# Reading a nanobody interface, mutation by mutation

The target is the tail assembly chaperone gp38 from Yersinia.

Target sequence: MVYYSATLNGFIPAEWRFDGTYNINTWPGDAVLLSDKESDKYWKVTPAGGKVLGSVSGRPAWVDIPPITIDELIYCAVQNKRVRKEVADSEIDWRQDAVDAEEASKKEISELAAWKKYRVALMRIDISKAPDINWPESPNVA

Starting nanobody, numbered sequentially along the chain: EVQLVESGGGLVQAGGSLRLSCVASGITDIPILMAWYRQPPGNERDWVATIRVLRTYYADSVKGRFTVSRDNAKNTLYLQMNSLEPEDTATYYCWDGDNDIWGQGTLVTVSS

Folding the sequences together gives this model.
Amino acid sequence: MVYYSATLNGFIPAEWRFDGTYNINTWPGDAVLLSDKESDKYWKVTPAGGKVLGSVSGRPAWVDIPPITIDELIYCAVQNKRVRKEVADSEIDWRQDAVDAEEASKKEISELAAWKKYRVALMRIDISKAPDINWPESPNVA
Amino acid sequence: EVQLVESGGGLVQAGGSLRLSCVASGITDIPILMAWYRQPPGNERDWVATIRVLRTYYADSVKGRFTVSRDNAKNTLYLQMNSLEPEDTATYYCWDGDNDIWGQGTLVTVSS
């Protein structure tokens, strides 16, 4: 037998109620004892695709993953910009070293110019417009 | 083309820990939705954990023991597995939900 707590969004084996695991102050007040049918449906069960465990009227239910928030979209855009910049920095750094050492090939000089243009475009991206961002295309460095 | 390569599996004694890695290549943007699944020997594939940007979701059987996380700079998804039990023995798969791509899996064996 198992309890469900909407506050915890989780299950507590019934034997844990009185075995010292919980006390009057730590036991969730909204815990409800599940029937065998409810337990078989939700406890230790893999949800269908796109569903997660949630609560309806204090009882377990399979619910949809919450919609993505604008803050999460802005976070993704910030991370995308940072990672793209790190790649550009790396591609620029060693090609610039080759130029500085007077060892760069014509291809490396051309690629260096392309990566620098790309990095400028990246730094001009306005993150606040996520998810409506037109990312520049990275240089094709065959 | 997006490719996922899992690593970090192996033999570990019950109560031990492992960290699995899933390195993605061919990705241009940070994935919104990624997950770990596992397939115990002779059984169907089971969901383990999902990460949606900053939100994480866990199967009840692993909650409190496993932690999913992502290193965006390394394009790597992690699964930290603590307090391993023999029932955790499975081939673990990384899934990219944005592209519907699976890795080839890494075997975890937990001995008593």
């Amino acid at each position: 037998m198992v309890y469900y707590s909407a506050t915890l969004n989780g299950f507590i084996p019934a034997e844990w109620r009185f075995d010292g695991t919980y006390n009057i102050n730590t036991w969730p007040g909204d815990a409800v004892l599940l029937s065998d049918k409810e337990s078989d449906k939700y406890w230790k069960v893999t949800p269908a695709g796109g569903k997660v465990l949630g609560s309806v009227s204090g009882r377990p239910a399979w619910v949809d993953i919450p919609p993505i928030t604008i803050d999460e979209l802005i976070y993704c855009a910030v991370q995308n910009k940072r990672v793209r910049k790190e790649v550009a920095d790396s591609e620029i750094d060693w090609r610039q070293d080759a130029v500085d050492a007077e060892e760069a090939s014509k291809k490396e000089i051309s690629e260096l110019a392309a990566w620098k243009k790309y990095r400028v475009a990246l730094m001009r991206i306005d993150i606040s417009k996520a998810p409506d961002i037109n990312w520049p295309e990275s240089p094709n460095v065959a | 083309e997006v490719q996922l390569v899992e690593s970090g599996g192996g033999l570990v004694q019950a109560g031990g820990s492992l960290r699995l890695s899933c390195v993605a290549s061919g990705i241009t943007d940070i994935p919104i939705l990624m997950a770990w699944y596992r397939q115990p020997p002779g059984n169907e594939r089971d969901w383990v954990a999902t990460i949606r940007v900053l939100r994480t979701y866990y199967a009840d059987s692993v909650k409190g023991r496993f932690t999913v996380s992502r290193d965006n700079a390394k394009n790597t998804l992690y699964l930290q597995m603590n307090s391993l039990e023999p029932e955790d023995t499975a081939t673990y798969y990384c899934w990219d939900g944005d592209n519907d791509i699976w890795g080839q899996g890494t075997l975890v064996t937990v001995s008593s």

Every structure and binding outcome described here is a computational prediction, not a measurement.

## Trial 1: I32F, V53I and Y57W

What happens when three binder side chains grow at once, through I32F, V53I and Y57W?

Prediction: The variant ranks lower than the start. Originally, I32 in CDR1 rests on target I68. In CDR2, V53 meets target E72, Y75 and C76, while Y57 covers target V52 and I65. The variant has no reliable pose. Crowding is plausible, but no single mutation can be blamed.

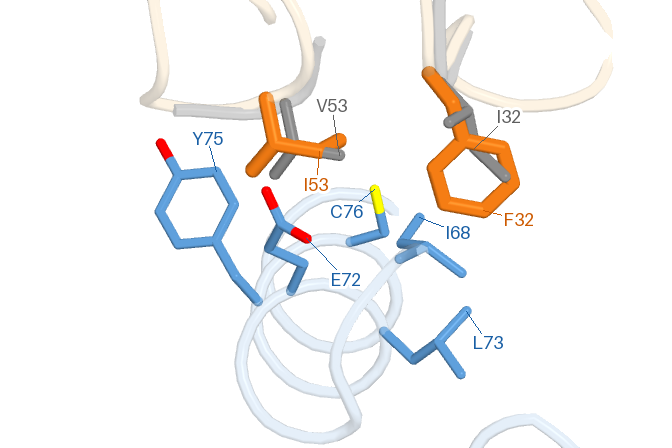
V53I and I32F near target I68, E72, Y75 and C76, with old side chains gray, new ones orange and target residues blue. These views use one predicted model apiece and draw its polar contacts as dashes; a bond that most other predictions lack is treated as absent in the text.

## Trial 2: V53A

How does the binder respond when V53A trims a CDR2 side chain?

Prediction: Predicted binding is much weaker. Valine fits against the target helix at E72, Y75 and C76, whereas the alanine variant cannot be placed with confidence. A lone methyl group probably leaves that surface poorly filled.

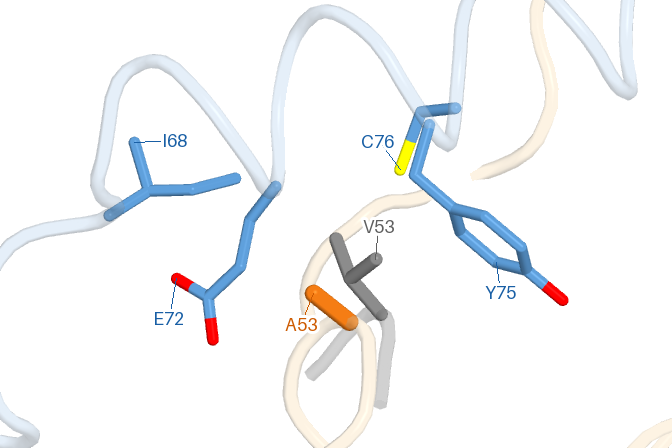
V53A beside target E72, Y75 and C76.

## Trial 3: L33R

What does L33R do by bringing a charge into CDR1?

Prediction: The predicted effect is strongly negative. Binder L33 has no consistent target contact, and the variant yields no trustworthy complex, so contacts do not explain the result.

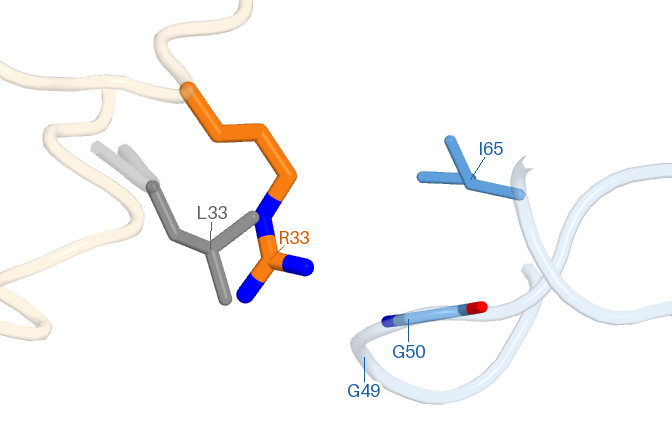
L33R with target G49, G50 and I65.

## Trial 4: Y57D

Y57D exchanges an aromatic ring for a short acid. What follows?

Prediction: Predicted affinity is lower. Binder Y57 lies on target V52 and I65, and with aspartate the pose becomes uncertain. A carboxylate is probably a poor partner for these hydrophobic side chains.

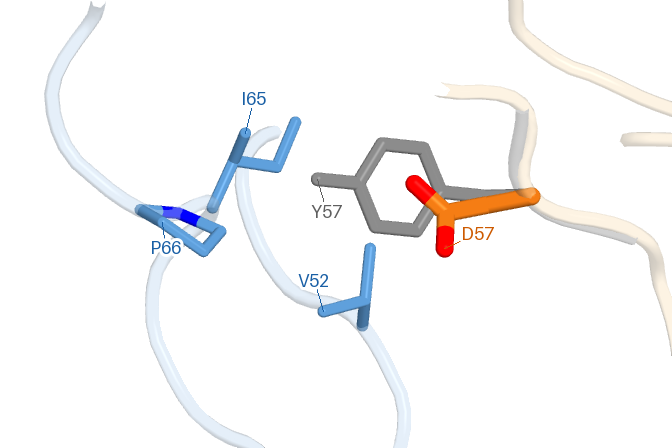
Y57D, overlaid on the earlier pose, near target V52, I65 and P66.

## Trial 5: I32K

How does a long, charged side chain fare in CDR1, with I32K?

Prediction: The variant ranks higher and replaces the start as the current lead. Isoleucine touches target I68, while lysine reaches both I68 and L73. Its flexible hydrocarbon stem may supply the packing while its charged tip stays in water.

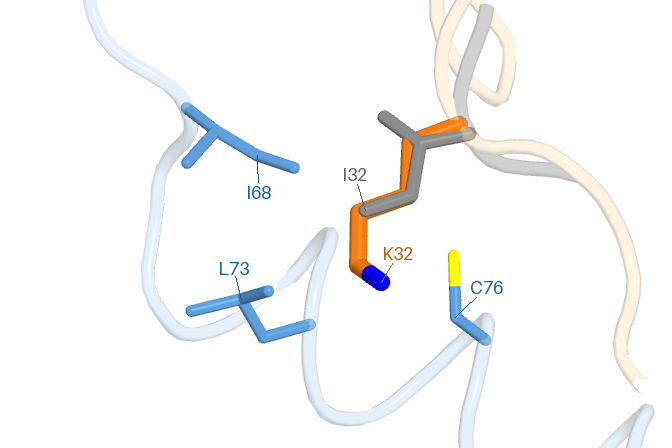
I32K among target I68, L73 and C76.

## Trial 6: Y57R

What if Y57R puts a positive charge at this CDR2 site?

Prediction: The mutation is predicted to be strongly deleterious. Tyrosine covers target V52 and I65, but no dependable arrangement emerges with arginine. Since both charges fare poorly, this patch appears to prefer the neutral ring.

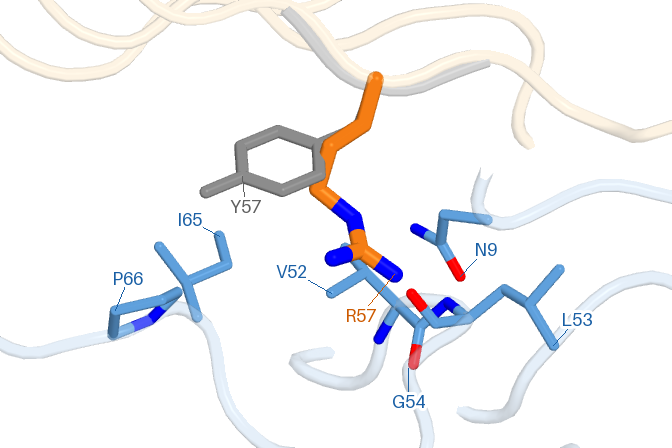
Y57R, overlaid on the earlier pose, near target N9, V52 and I65.

## Trial 7: D29S

What comes of replacing a CDR1 acid with a small alcohol in D29S?

Prediction: Predicted binding is weaker. Binder D29 sits against target N80 and forms a salt bridge with target R84. Serine only grazes them, probably for lack of reach. A new hydrogen bond from the binder's T28 backbone to target R84 apparently does not compensate.

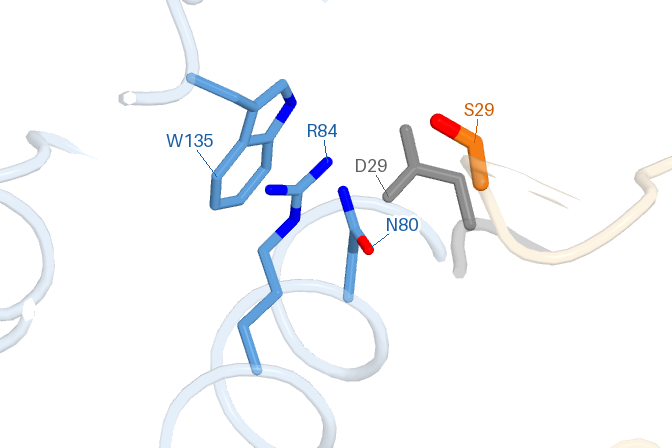
D29S beside target N80, R84 and W135.

## Trial 8: R52W

How does CDR2 respond to the broad ring introduced by R52W?

Prediction: The predicted effect is negative. Binder R52 contacts target I65 and I68, hydrogen bonds to the target's P66 backbone and pairs with its E72. Tryptophan keeps only the I65 and P66 interactions.

Neighbors adjust too: binder V53 trades target C76 for I68, binder K32 picks up C76, and binder R55 bonds to the target's P67 backbone. The rigid ring may be too bulky to preserve the fit.

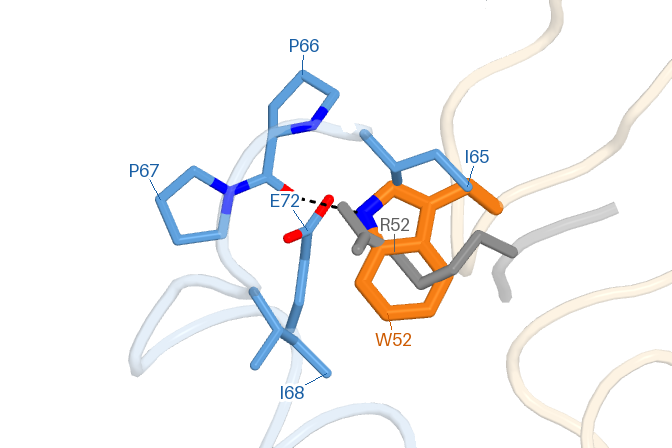
R52W with target I65, P66, I68 and E72.

## Trial 9: L54R

What changes when L54R places arginine at another CDR2 position?

Prediction: The variant ranks lower. Both side chains lean on target Y75, and binder K32 gains contact with target C76, so the contacts offer no clear cause. Leucine may simply suit the aromatic surface better.

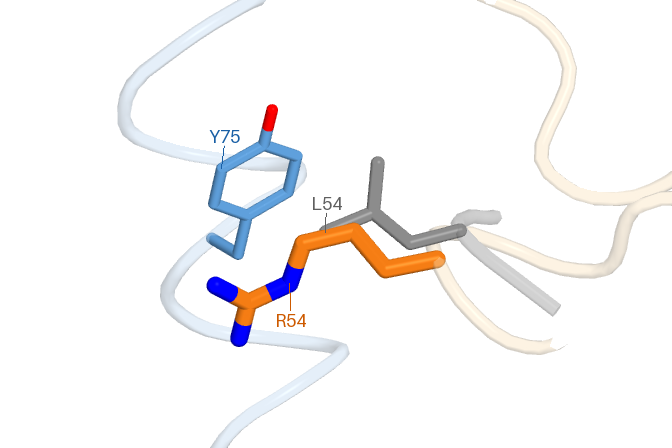
L54R against target Y75.

## Trial 10: L54K

And what about lysine at that position, L54K?

Prediction: Predicted affinity is far lower than for the current lead. Leucine rests on target Y75, while the lysine variant finds no convincing pose. Together, the two substitutions suggest that this contact favors a nonpolar partner.

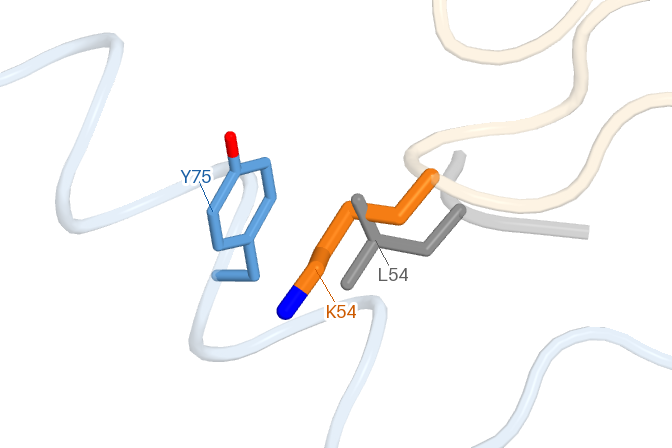
L54K beside target Y75.

## Trial 11: I30A, R52N and Y57R

How do I30A, R52N and Y57R act together across both loops?

Prediction: The variant ranks far lower. In the current lead, I30 touches target C76 and Q79, and its backbone bonds to target N80. Binder R52 and Y57 flank target I65. After the mutations, no pose is reliable. Y57R is already unfavorable alone, so the other two cannot be judged.

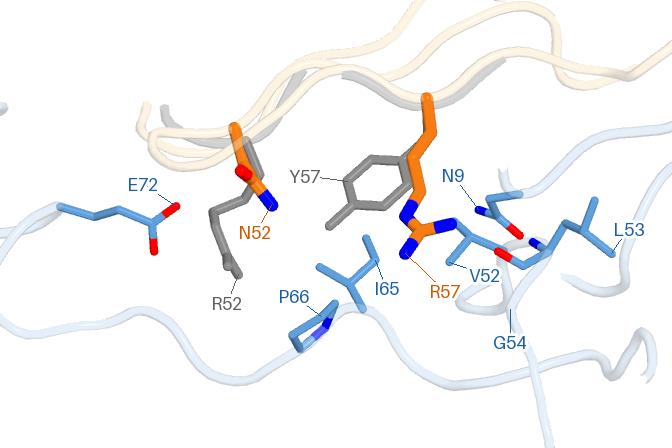
Y57R and R52N, overlaid on the earlier pose, near target V52, I65, P66 and E72.

## Trial 12: D29H

What does an imidazole ring do in CDR1, through D29H?

Prediction: The mutation is predicted to be deleterious. Histidine loses aspartate's salt bridge to target R84 and merely brushes target N80, although the binder's T28 backbone again bonds to R84. Like serine, histidine may have the wrong shape to engage both target residues.

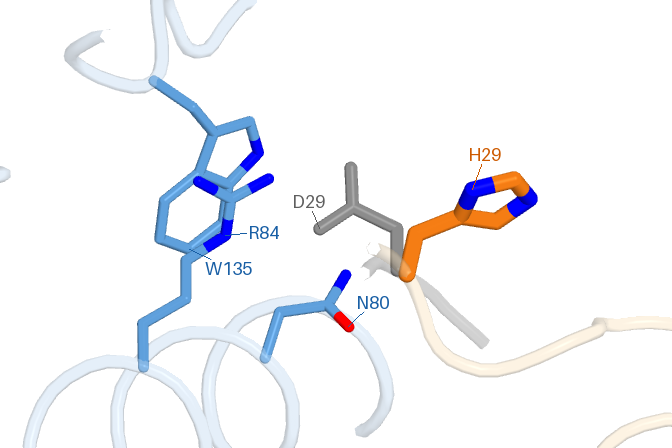
D29H near target N80, R84 and W135.

## Trial 13: R52I

R52I swaps a long, charged side chain for a branched, nonpolar one. What is the result?

Prediction: Predicted binding is stronger, and R52I joins I32K in the current lead. Isoleucine keeps the packing on target I65 and I68 while giving up the bonds to target P66 and E72.

In CDR1, D29 gains a hydrogen bond to target N80, I30 reaches target V83, and K32 meets target C76. Compact hydrophobic packing seems to matter more here than arginine's polar bonds, perhaps by letting CDR1 settle closer.

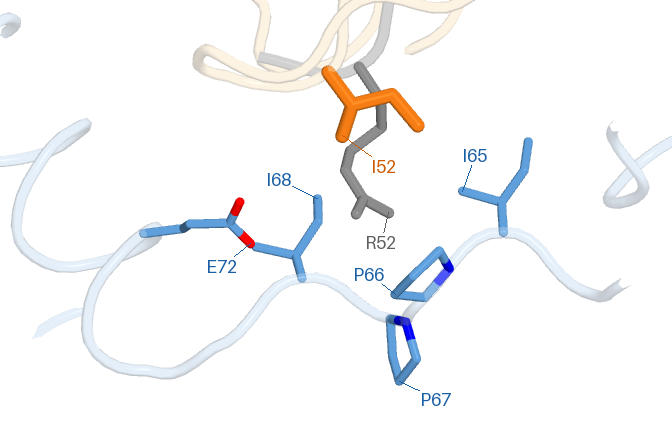
R52I with target I65, P66, I68 and E72.

## Trial 14: Y57I

How does isoleucine fare farther along CDR2, in Y57I?

Prediction: The predicted effect is strongly negative. Tyrosine spans target V52 and I65, but the isoleucine variant cannot be positioned reliably. Hydrophobicity alone appears insufficient, and tyrosine's flat shape and reach probably matter.

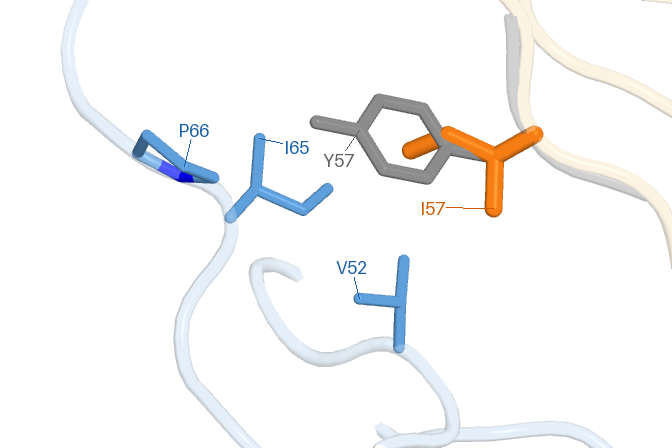
Y57I, overlaid on the earlier pose, near target V52, I65 and P66.

## Trial 15: T28P, D29N and L33R

What happens when CDR1 takes T28P, D29N and L33R together?

Prediction: The combination is predicted to be beneficial, and all three mutations enter the current lead. Binder T28 only skims target N80 and R84, whereas P28 accepts a backbone hydrogen bond from R84. Binder N29 stays against N80 and replaces the salt bridge to R84 with a hydrogen bond, plausibly because asparagine preserves aspartate's shape.

Binder position 33 still has no steady contact, leaving it unclear why L33R is tolerated here after faring so poorly alone. No single mutation can take the credit.

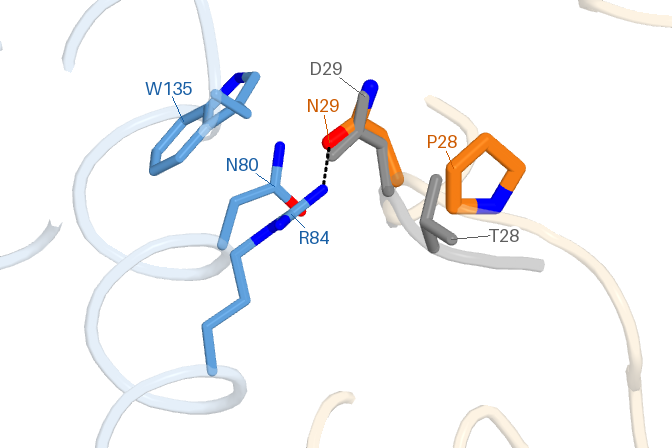
D29N and T28P beside target N80, R84 and W135.

## Trial 16: L54N, R55Q and Y57N

What if L54N, R55Q and Y57N line CDR2 with neutral amides?

Prediction: Predicted binding is much weaker. In the current lead, L54 covers target Y75, Y57 covers target V52, and R55 links target P66, P67 and E72. The variant lacks a credible pose. Amides probably sacrifice both hydrophobic packing and charge pairing, though their effects cannot be separated.

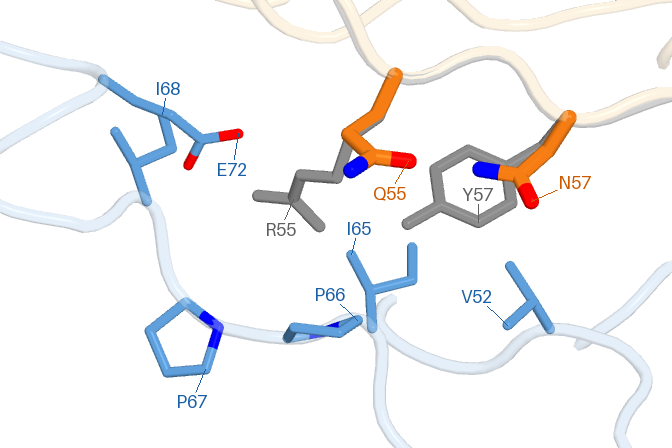
R55Q and Y57N, overlaid on the earlier pose, near target V52, P66, P67 and E72.

## Trial 17: R55S

What does shortening position 55 alone, with R55S, do?

Prediction: The variant ranks far lower. Binder R55 lies against target P66, hydrogen bonds to the P66 and P67 backbone, and forms a salt bridge with target E72. With serine the placement is uncertain, probably because it is too short to bridge loop and helix and carries no charge.

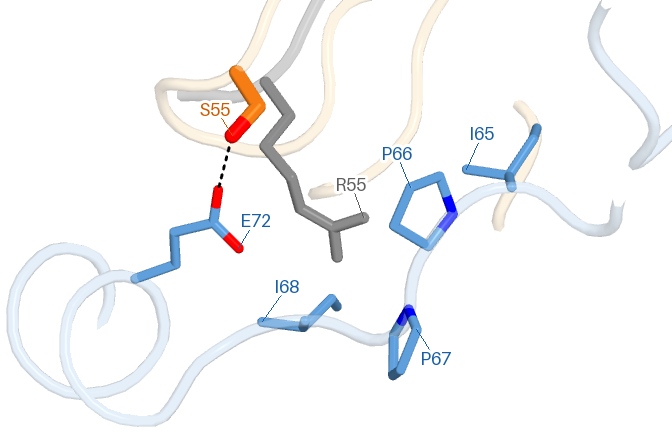
R55S near target P66, P67 and E72.

## Trial 18: P28A

What happens when P28A removes the proline ring from CDR1?

Prediction: The mutation is predicted to be roughly neutral, and the current lead keeps proline. Both residues make the backbone hydrogen bond to target R84, which suggests that the ring is not essential.

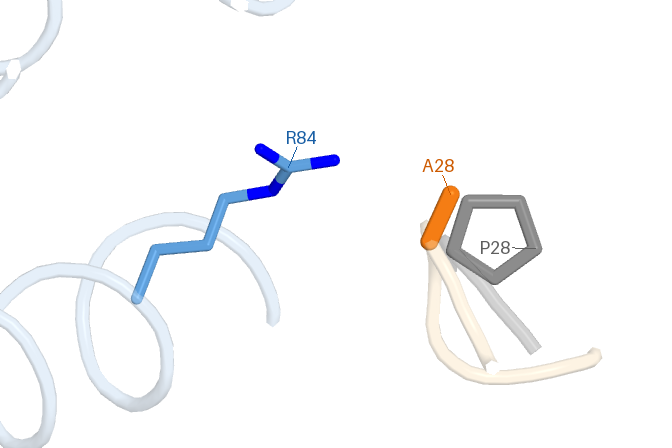
P28A beside target R84.

## The final design

The best design comes from trial 15 and carries T28P, D29N, I32K, L33R and R52I. It ranks far higher than the start, and its interface is predicted with moderate confidence.

Final sequence: EVQLVESGGGLVQAGGSLRLSCVASGIPNIPKRMAWYRQPPGNERDWVATIIVLRTYYADSVKGRFTVSRDNAKNTLYLQMNSLEPEDTATYYCWDGDNDIWGQGTLVTVSS

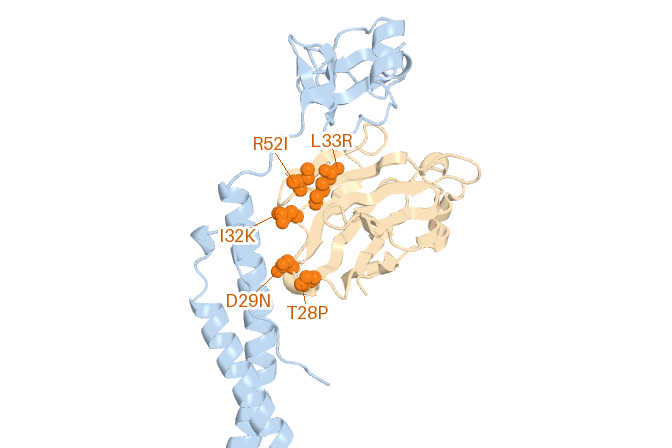
The final complex, with the target pale blue, the binder pale orange and side chains that differ from the start as orange spheres.

## What this target wants from a binder

In CDR2, the predictions favor closely fitted hydrophobic side chains: I52 on target I68, V53 against the target helix at E72, Y75 and C76, L54 on target Y75, and Y57 on target V52. Among them, binder R55 supplies a long, positive link to target E72 and the P66 and P67 backbone.

In CDR1, they favor lysine at 32, lying along target I68, L73 and C76, and asparagine or aspartate at 29, facing target N80 and R84. Binder I30 meets target Q79 and N80, while position 28 works through its backbone and accepts proline or alanine. Framework residues W47, D60 and K63 contact target P47, F11 and N9, respectively, but remain untested.

The predictions disfavor shrinking binder V53 or R55, putting a positive charge at 54, placing tryptophan at 52, using serine or histidine at 29, and replacing Y57 with a charged or smaller side chain.